A nanobody against a plasmid stabilization protein, mutant by mutant

The surface this nanobody covers is made mostly of helices, with a short strand along one edge, and it mixes hydrophobic side chains with charged and polar ones. It belongs to a plasmid stabilization protein from Bacteroidota. Every structure and effect described here is a model's prediction, plausible but unverified by experiment.

The target sequence: MENIYKIIWSDEALFNLKSIIEYLENRWTEREIKKFVFLLDNQLRLIQINPLLFPISKISTGLRNSVLTKQVSIYYRIFENEIHLITLFDNRQNPKKLKNK

The starting nanobody: QVQLVESGGGLVQAGGSLRLSCAASGRTSSTNTMGWFRRAPGKEREFVATIMLDGRITFYTDSVKGRFTISRDHAKNTVSLQMNSLRPEDTAVYYCAAEDNGVLGFYESEYDYWGQGTRVTVSA

Computed backbone of the complex, before any changes:
């Protein structure tokens, strides 16, 4: 059965997205910014269509990790017909920061 | 469910400005991203601009960046497109769109609700 899940952005995930875009605007070209946001949009659509596609993280029960770029991962949980975006995580940080999320 | 009604289209000379408005009615608190698309005669509908629910994260197609500004008023449940420095190439039917699935809204297939369109004609 195919199911289209609704993505619910946490305040942290929205803040992360804004921060990443601001970082890219200060250091990179517009083309590179567009590449990142298109990649993100495509990955979100993959998660919507098949939320089980990406692996469960051992950090916390039910938490799934979708690696977006070398520097950024999408962490999410599935609840009913919703996908809860927990954070857009900077892969250079210690992932144990996600334990209670 | 959600109905979208565009307004503000019309005939304008090149270099002029227009402000398009889109009123959303129904269960509008469920929309996450709203956007504008346009269709020029003989062409396929193309992305113009999108604005996320927070009203701050916006994206534009290259040809309108710096000239068009998308904005959103949650209290009035409207999204607007301020179009400055208009060119004949901007002539099109402009469509308001909304989605409530939590994506960024670059592709028309991501949008659940569409307005009927408002025509903008830019004369030389």
């Amino acid at each position: 059965m195919e199911n289209i899940y609704k993505i619910i952005w946490s305040d942290e995930a929205l803040f992360n997205l804004k921060s990443i875009i601001e970082y890219l605007e200060n250091r990179w070209t517009e083309r590179e910014i567009k590449k990142f946001v298109f990649l993100l949009d495509n990955q979100l659509r993959l998660i919507q269509i098949n939320p089980l596609l990406f692996p469960i993280s051992k950090i916390s029960t039910g938490l799934r990790n979708s690696v977006l770029t070398k520097q950024v991962s999408i962490y999410y949980r599935i609840f009913e017909n919703e996908i809860h975006l927990i954070t857009l995580f900077d892969n250079r940080q210690n992932p144990k920061k996600l334990k209670n999320k | 469910q959600v109905q979208l009604v565009e307004s503000g289209g019309g005939l304008v000379q090149a270099g002029g400005s227009l402000r398009l408005s889109c009123a959303a009615s129904g269960r509008t608190s469920s929309t996450n991203t709203m956007g504008w698309f346009r269709r020029a005669p003989g062409k396929e509908r193309e992305f113009v601009a999108t604005i996320m629910l927070d009203g701050r994260i916006t994206f534009y197609t290259d040809s309108v960046k710096g000239r068009f500004t998308i904005s959103r008023d949650h209290a009035k449940n409207t999204v607007s497109l301020q179009m400055n420095s208009l060119r004949p190439e901007d002539t099109a039917v402009y469509y308001c769109a909304a989605e409530d699935n939590g994506v960024l809204g670059f592709y028309e297939s991501e949008y659940d609700y569409w307005g009927q369109g408002t025509r903008v004609t830019v004369s030389a």

Residues are numbered sequentially along each chain, with no antibody numbering scheme. The binder meets the target mainly through its CDR2 and CDR3 loops, and its framework adds salt bridges. Each mutant is made from the current lead, the best binder so far, which at first is the starting nanobody.

Does Asn32Met make the binder bind better? No, predicted binding stays about the same. Asn32, in CDR1, only grazes the target's Trp9, and methionine finds no lasting contact. The binder's Leu53 comes to rest on the target's Trp9 and Leu14, but with no net benefit, so the current lead stays.

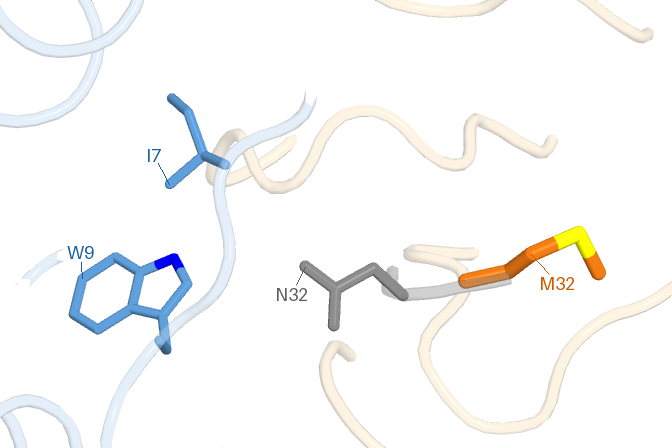
Asn32Met near the target's Ile7 and Trp9, with the old side chain gray, the new one orange and target residues blue. Each close-up shows one of several predicted models, with close polar atoms joined by dashes; a bond that most other predictions lack is treated as absent in the text.

Do Phe59Leu and Tyr107Leu together disrupt association with the target? Yes, modelled association is weaker, and the pair is dropped. Phe59, in CDR2, lies against the target's Ile21 and Val37, which leucine only brushes. Tyr107, in CDR3, hydrogen-bonds to the target's Asn42 and rests on its Arg45, while leucine shifts to the target's Phe38. The binder's Asn101 and Phe106 also lose contacts. Smaller side chains may fill these sites less well, though either mutation could be responsible.

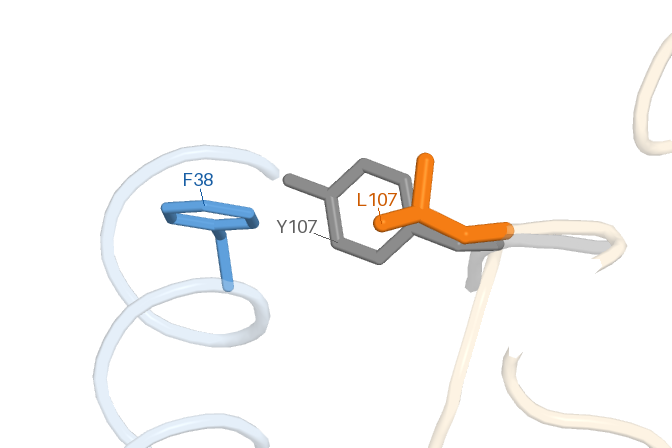
Tyr107Leu beside the target's Phe38, with the old binder laid onto the new pose.

True or false: Ile57Met with Leu104Asn would cost the binder some binding. True, predicted binding falls sharply. Ile57, in CDR2, touches the target's Leu17. Leu104, in CDR3, nestles among the target's Trp9, Leu40, Asp41 and Leu44. The mutant cannot be placed reliably, so its contacts are unknown. A polar amide probably suits that largely oily pocket poorly, but the methionine may contribute too.

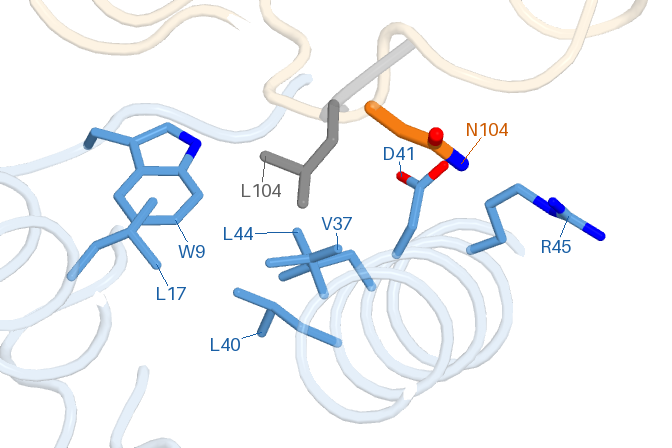
Leu104Asn laid onto the earlier pose, among the target's Trp9, Leu40, Asp41 and Leu44.

Do Leu104Phe and Phe106Trp improve binding? No, the mutant is predicted to bind far worse. In the current lead, Leu104 occupies its pocket while Phe106, also in CDR3, covers the target's Val37, Phe38 and Asp41. Both replacements are hydrophobic, yet no dependable complex emerges, which suggests that at least one site has no room for extra bulk.

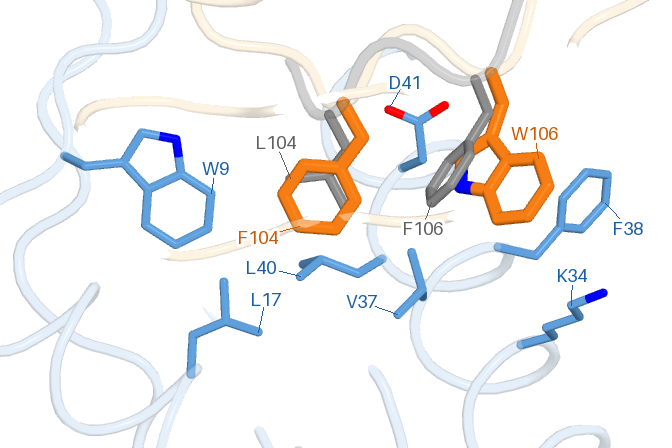
Leu104Phe and Phe106Trp with the target's Trp9, Val37, Phe38, Leu40 and Asp41.

Does Leu104Asp alone disrupt association? Yes, computed association suffers badly, and the binder's position becomes uncertain. Aspartate would bury a negative charge among hydrophobic residues, next to the target's similarly charged Asp41. Burying a charge means stripping away its water, a cost that likely compounds the loss of leucine's packing.

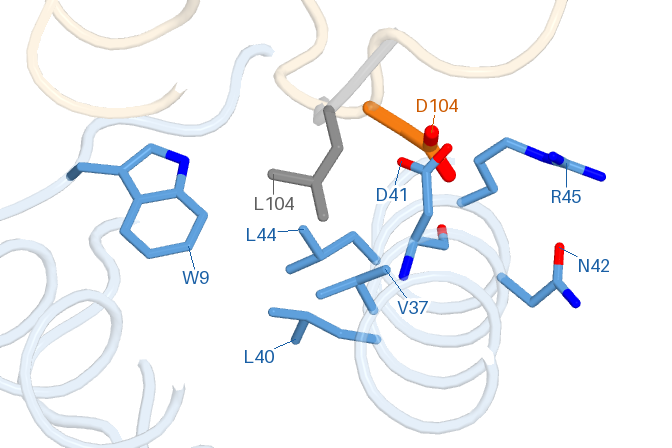
Leu104Asp laid onto the earlier pose, near the target's Trp9, Leu40, Asp41 and Leu44.

True or false: Gly105Glu with Phe106His would cost binding. True, and the predicted loss is large. Gly105, in CDR3, just skims the target's Asp41, and Phe106 covers the hydrophobic patch beside it. The mutant has no trustworthy bound structure. Glutamate might repel that aspartate or strain the loop, and histidine is a more polar cover for the patch.

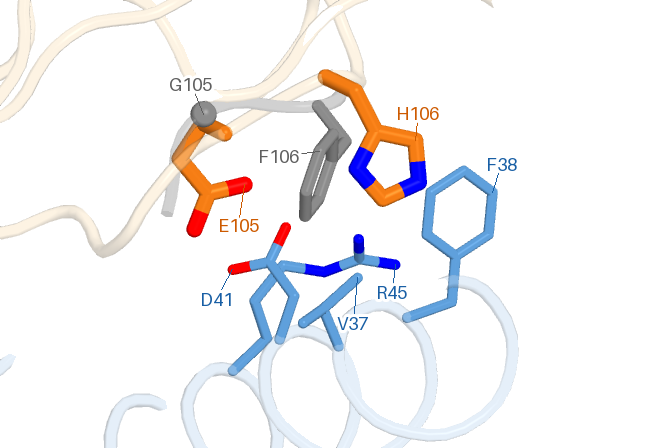
Gly105Glu and Phe106His laid onto the earlier pose, by the target's Val37, Phe38, Asp41 and Arg45.

Does Ser30Asn strengthen binding? No, modelled binding is about the same. Ser30, in CDR1, makes glancing contact with the target's Lys6, and asparagine holds on to nothing, so the position seems peripheral. The starting nanobody remains the current lead.

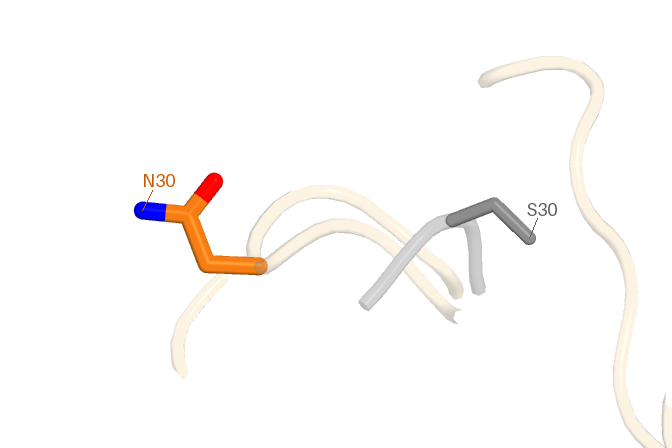
Ser30Asn, with the old binder laid onto the new pose and no target residue close enough to draw.

Do Met52Trp and Gly102Met disrupt association? Yes, severely, according to the prediction. Both original residues engage the target's Trp9: Met52, in CDR2, through side-chain packing, and Gly102, in CDR3, through a backbone hydrogen bond. The mutant finds no convincing fit, perhaps because one or both larger side chains crowd that tryptophan.

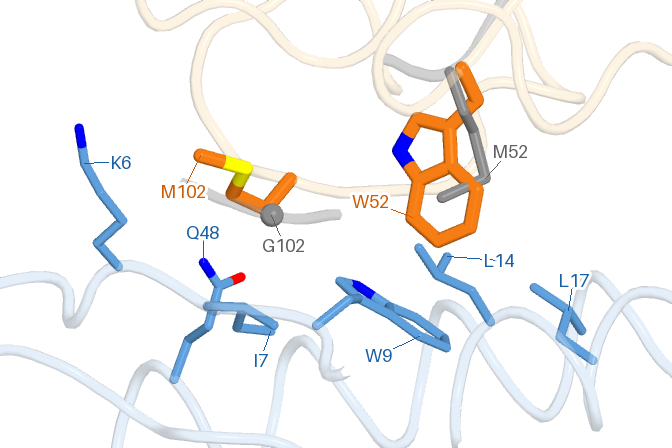
Met52Trp and Gly102Met with the target's Ile7, Trp9, Leu14, Leu17 and Gln48.

True or false: Met52Tyr with Asp100Ser would cost binding. True, computed binding drops steeply. Met52 leans on the target's Trp9, while Asp100, in CDR3, scarcely reaches the target's Lys6. A rigid ring may fit poorly where flexible methionine sits, but with paired mutations and no reliable structure, that remains a guess.

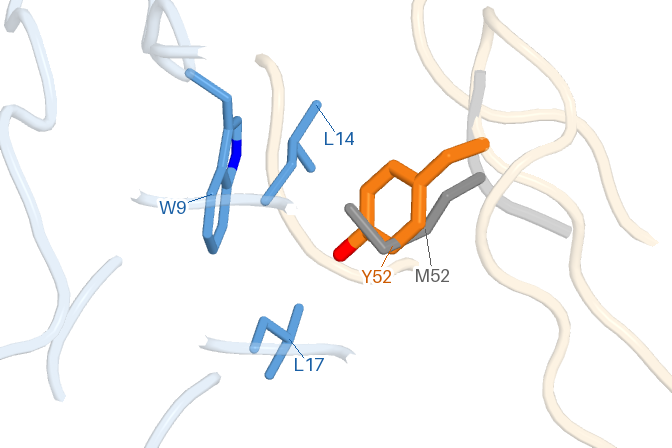
Met52Tyr beside the target's Trp9, Leu14 and Leu17.

Does Phe106Asp make the binder bind better? No, it is expected to bind far worse, with no clear docking position. The mutation removes the ring that covers the target's Val37 and Phe38 and would bring a negative charge toward its Asp41. As at binder position 104, the site appears to need a hydrophobic partner.

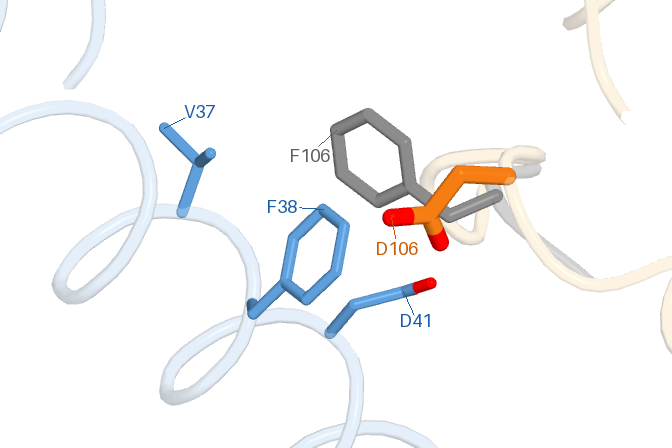
Phe106Asp laid onto the earlier pose, against the target's Val37, Phe38 and Asp41.

Do Asp54Arg and Ser109Gly disrupt association? No, predicted association improves, and the current lead now carries both. Asp54, in CDR2, has no lasting target contact. Arginine forms a salt bridge with the target's Asp11, hydrogen-bonds to the backbone of its Trp9 and lies along its Leu14, using both a charged tip and a long hydrocarbon stem. Position 109, in CDR3, has no steady partner before or after. The contacts point toward the arginine, although neither mutation is tested alone.

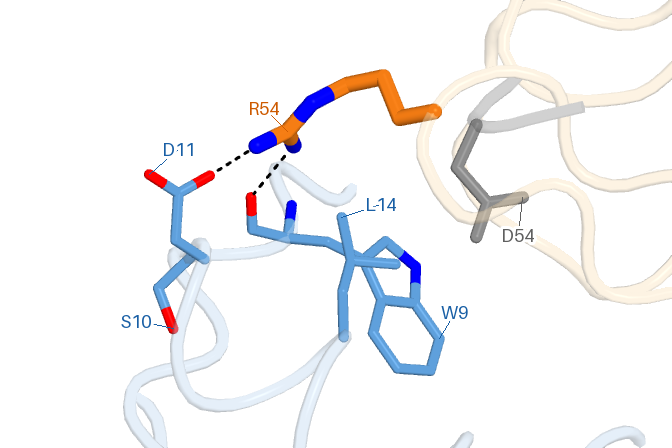
Asp54Arg with the target's Trp9, Ser10, Asp11 and Leu14.

True or false: Asn32Tyr would cost binding. True, modelled binding is much weaker, and the mutation is left behind. Asn32 grazes the target's Trp9, and tyrosine makes no stable contact. Elsewhere, the binder's Leu104 loses its packing against that tryptophan, and its Glu110 loses a salt bridge to the target's Arg45. Since methionine is tolerated here, the bulky ring may be nudging CDR3, though the contacts do not fully explain so large a drop.

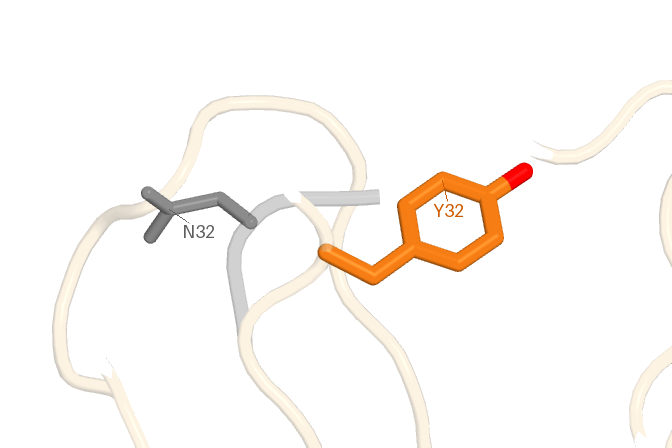
Asn32Tyr, with the old binder laid onto the new pose and no target residue within drawing range.

Does Val103Leu improve binding? Yes, predicted binding goes up, and this mutant becomes the current lead. Val103, in CDR3, only brushes the target's Asp41, Arg45 and Gln48. Leucine reaches one carbon farther and settles against the target's Leu44 and Arg45, probably filling space that valine leaves open.

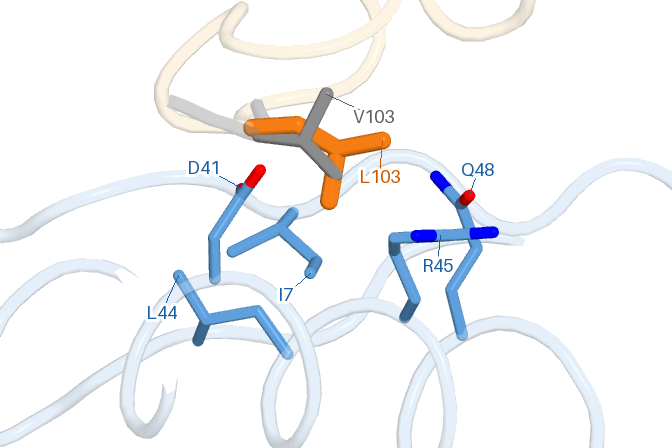
Val103Leu among the target's Ile7, Asp41, Leu44, Arg45 and Gln48.

Do Arg54Tyr and Glu110Lys disrupt association? Yes, computed association is far poorer, with no credible bound arrangement. Tyrosine cannot replace the salt bridge from Arg54 to the target's Asp11. Glu110, in CDR3, sits near the target's Asp41 and rests on its Arg45, so lysine might relieve one repulsion only to create another. Either change could account for the loss.

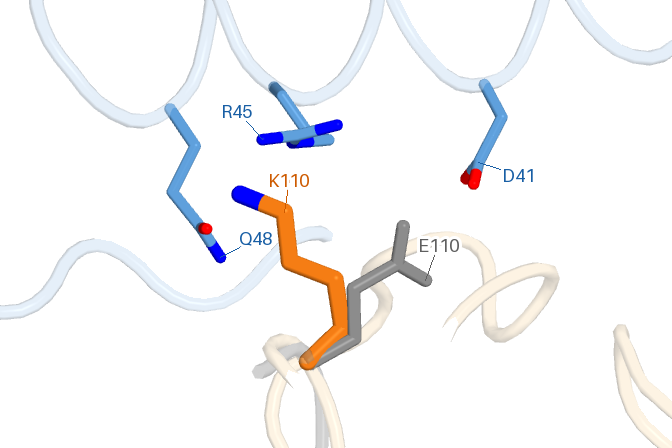
Glu110Lys laid onto the earlier pose, near the target's Asp41, Arg45 and Gln48.

True or false: Arg56Gly would cost binding. False; predicted binding is retained. In the current lead this CDR2 arginine has no steady hold on the target, and glycine has none either. The side chain looks dispensable, but removing it brings no clear gain, so Arg56 stays.

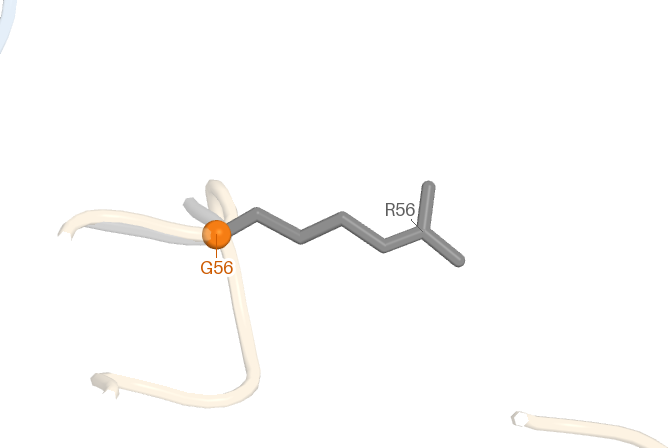
Arg56Gly, with no target residue near enough to draw.

Do Met52Arg and Asp100Val make the binder bind better? No, modelled binding is far worse. In the current lead, Met52 contacts the target's Trp9 and Leu17, and Asp100 forms a salt bridge with the target's Lys6. The mutant cannot be positioned with confidence. It would put a charge on a hydrophobic patch and remove a charge pair, and both may matter.

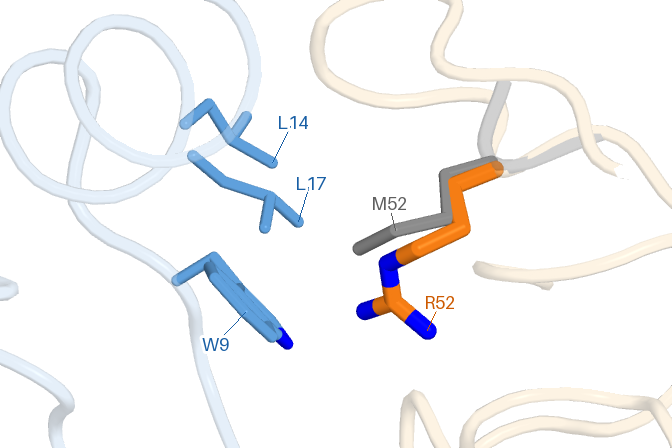
Met52Arg laid onto the earlier pose, by the target's Trp9, Leu14 and Leu17.

Do Arg56Gly and Leu103Val together disrupt association? Yes, predicted association weakens, and the current lead stands. Binder position 56 again has no lasting contact, while valine trades leucine's packing against the target's Leu44 and Arg45 for glancing touches. Because Arg56Gly alone changes little, the shorter side chain at 103 is the likely cause.

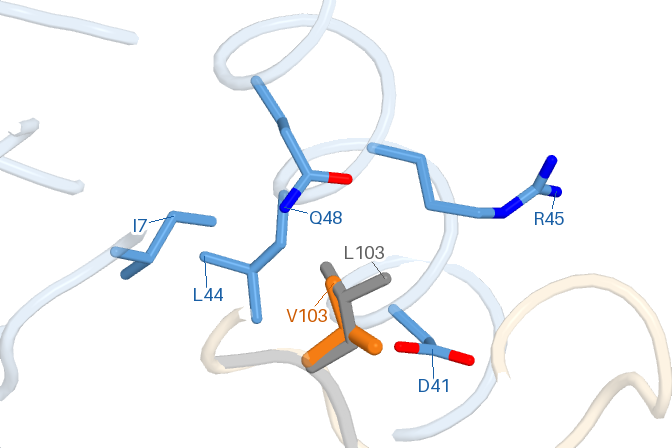
Leu103Val among the target's Ile7, Asp41, Leu44, Arg45 and Gln48.

The best design overall carries Asp54Arg, Val103Leu and Ser109Gly, and it is predicted to bind far better than the starting nanobody.

Its sequence: QVQLVESGGGLVQAGGSLRLSCAASGRTSSTNTMGWFRRAPGKEREFVATIMLRGRITFYTDSVKGRFTISRDHAKNTVSLQMNSLRPEDTAVYYCAAEDNGLLGFYEGEYDYWGQGTRVTVSA

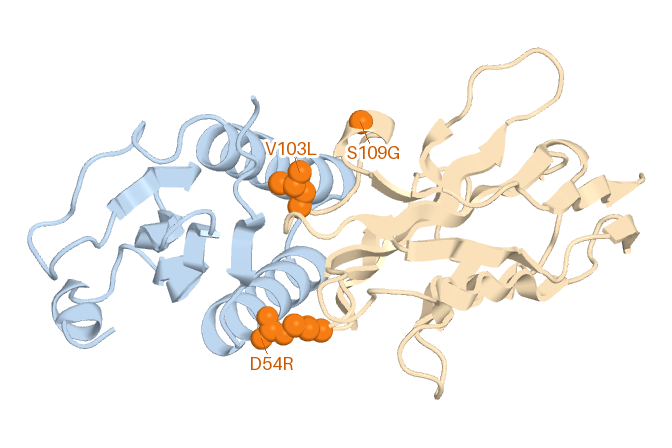
The whole final complex, with the target pale blue, the binder pale orange and side chains that differ from the start as orange spheres.

For this target, the predictions favor a closely fitted hydrophobic center. That means leucine at binder position 104 against the target's Leu40 and Leu44, phenylalanine at 106 over its Val37 and Phe38, and leucine in preference to valine at 103. In CDR2, Met52, Ile57 and Phe59 extend the packing across the target's Trp9, Leu17, Ile21 and Val37, although they are only ever changed in double mutants. The binder's Asn101 and Gly102 hydrogen-bond through their backbones to the target's strand.

Around that center, the predictions favor complementary charges: the binder's Arg54, Asp62, Lys65 and Asp100 pair with the target's Asp11, Lys34, Glu30 and Lys6, respectively. They argue most directly against aspartate at binder positions 104 and 106 and tyrosine at 32. The double mutants also caution against extra bulk at 52, 102, 104 and 106, new polar or charged groups in the center, and replacing Arg54 and Glu110 together.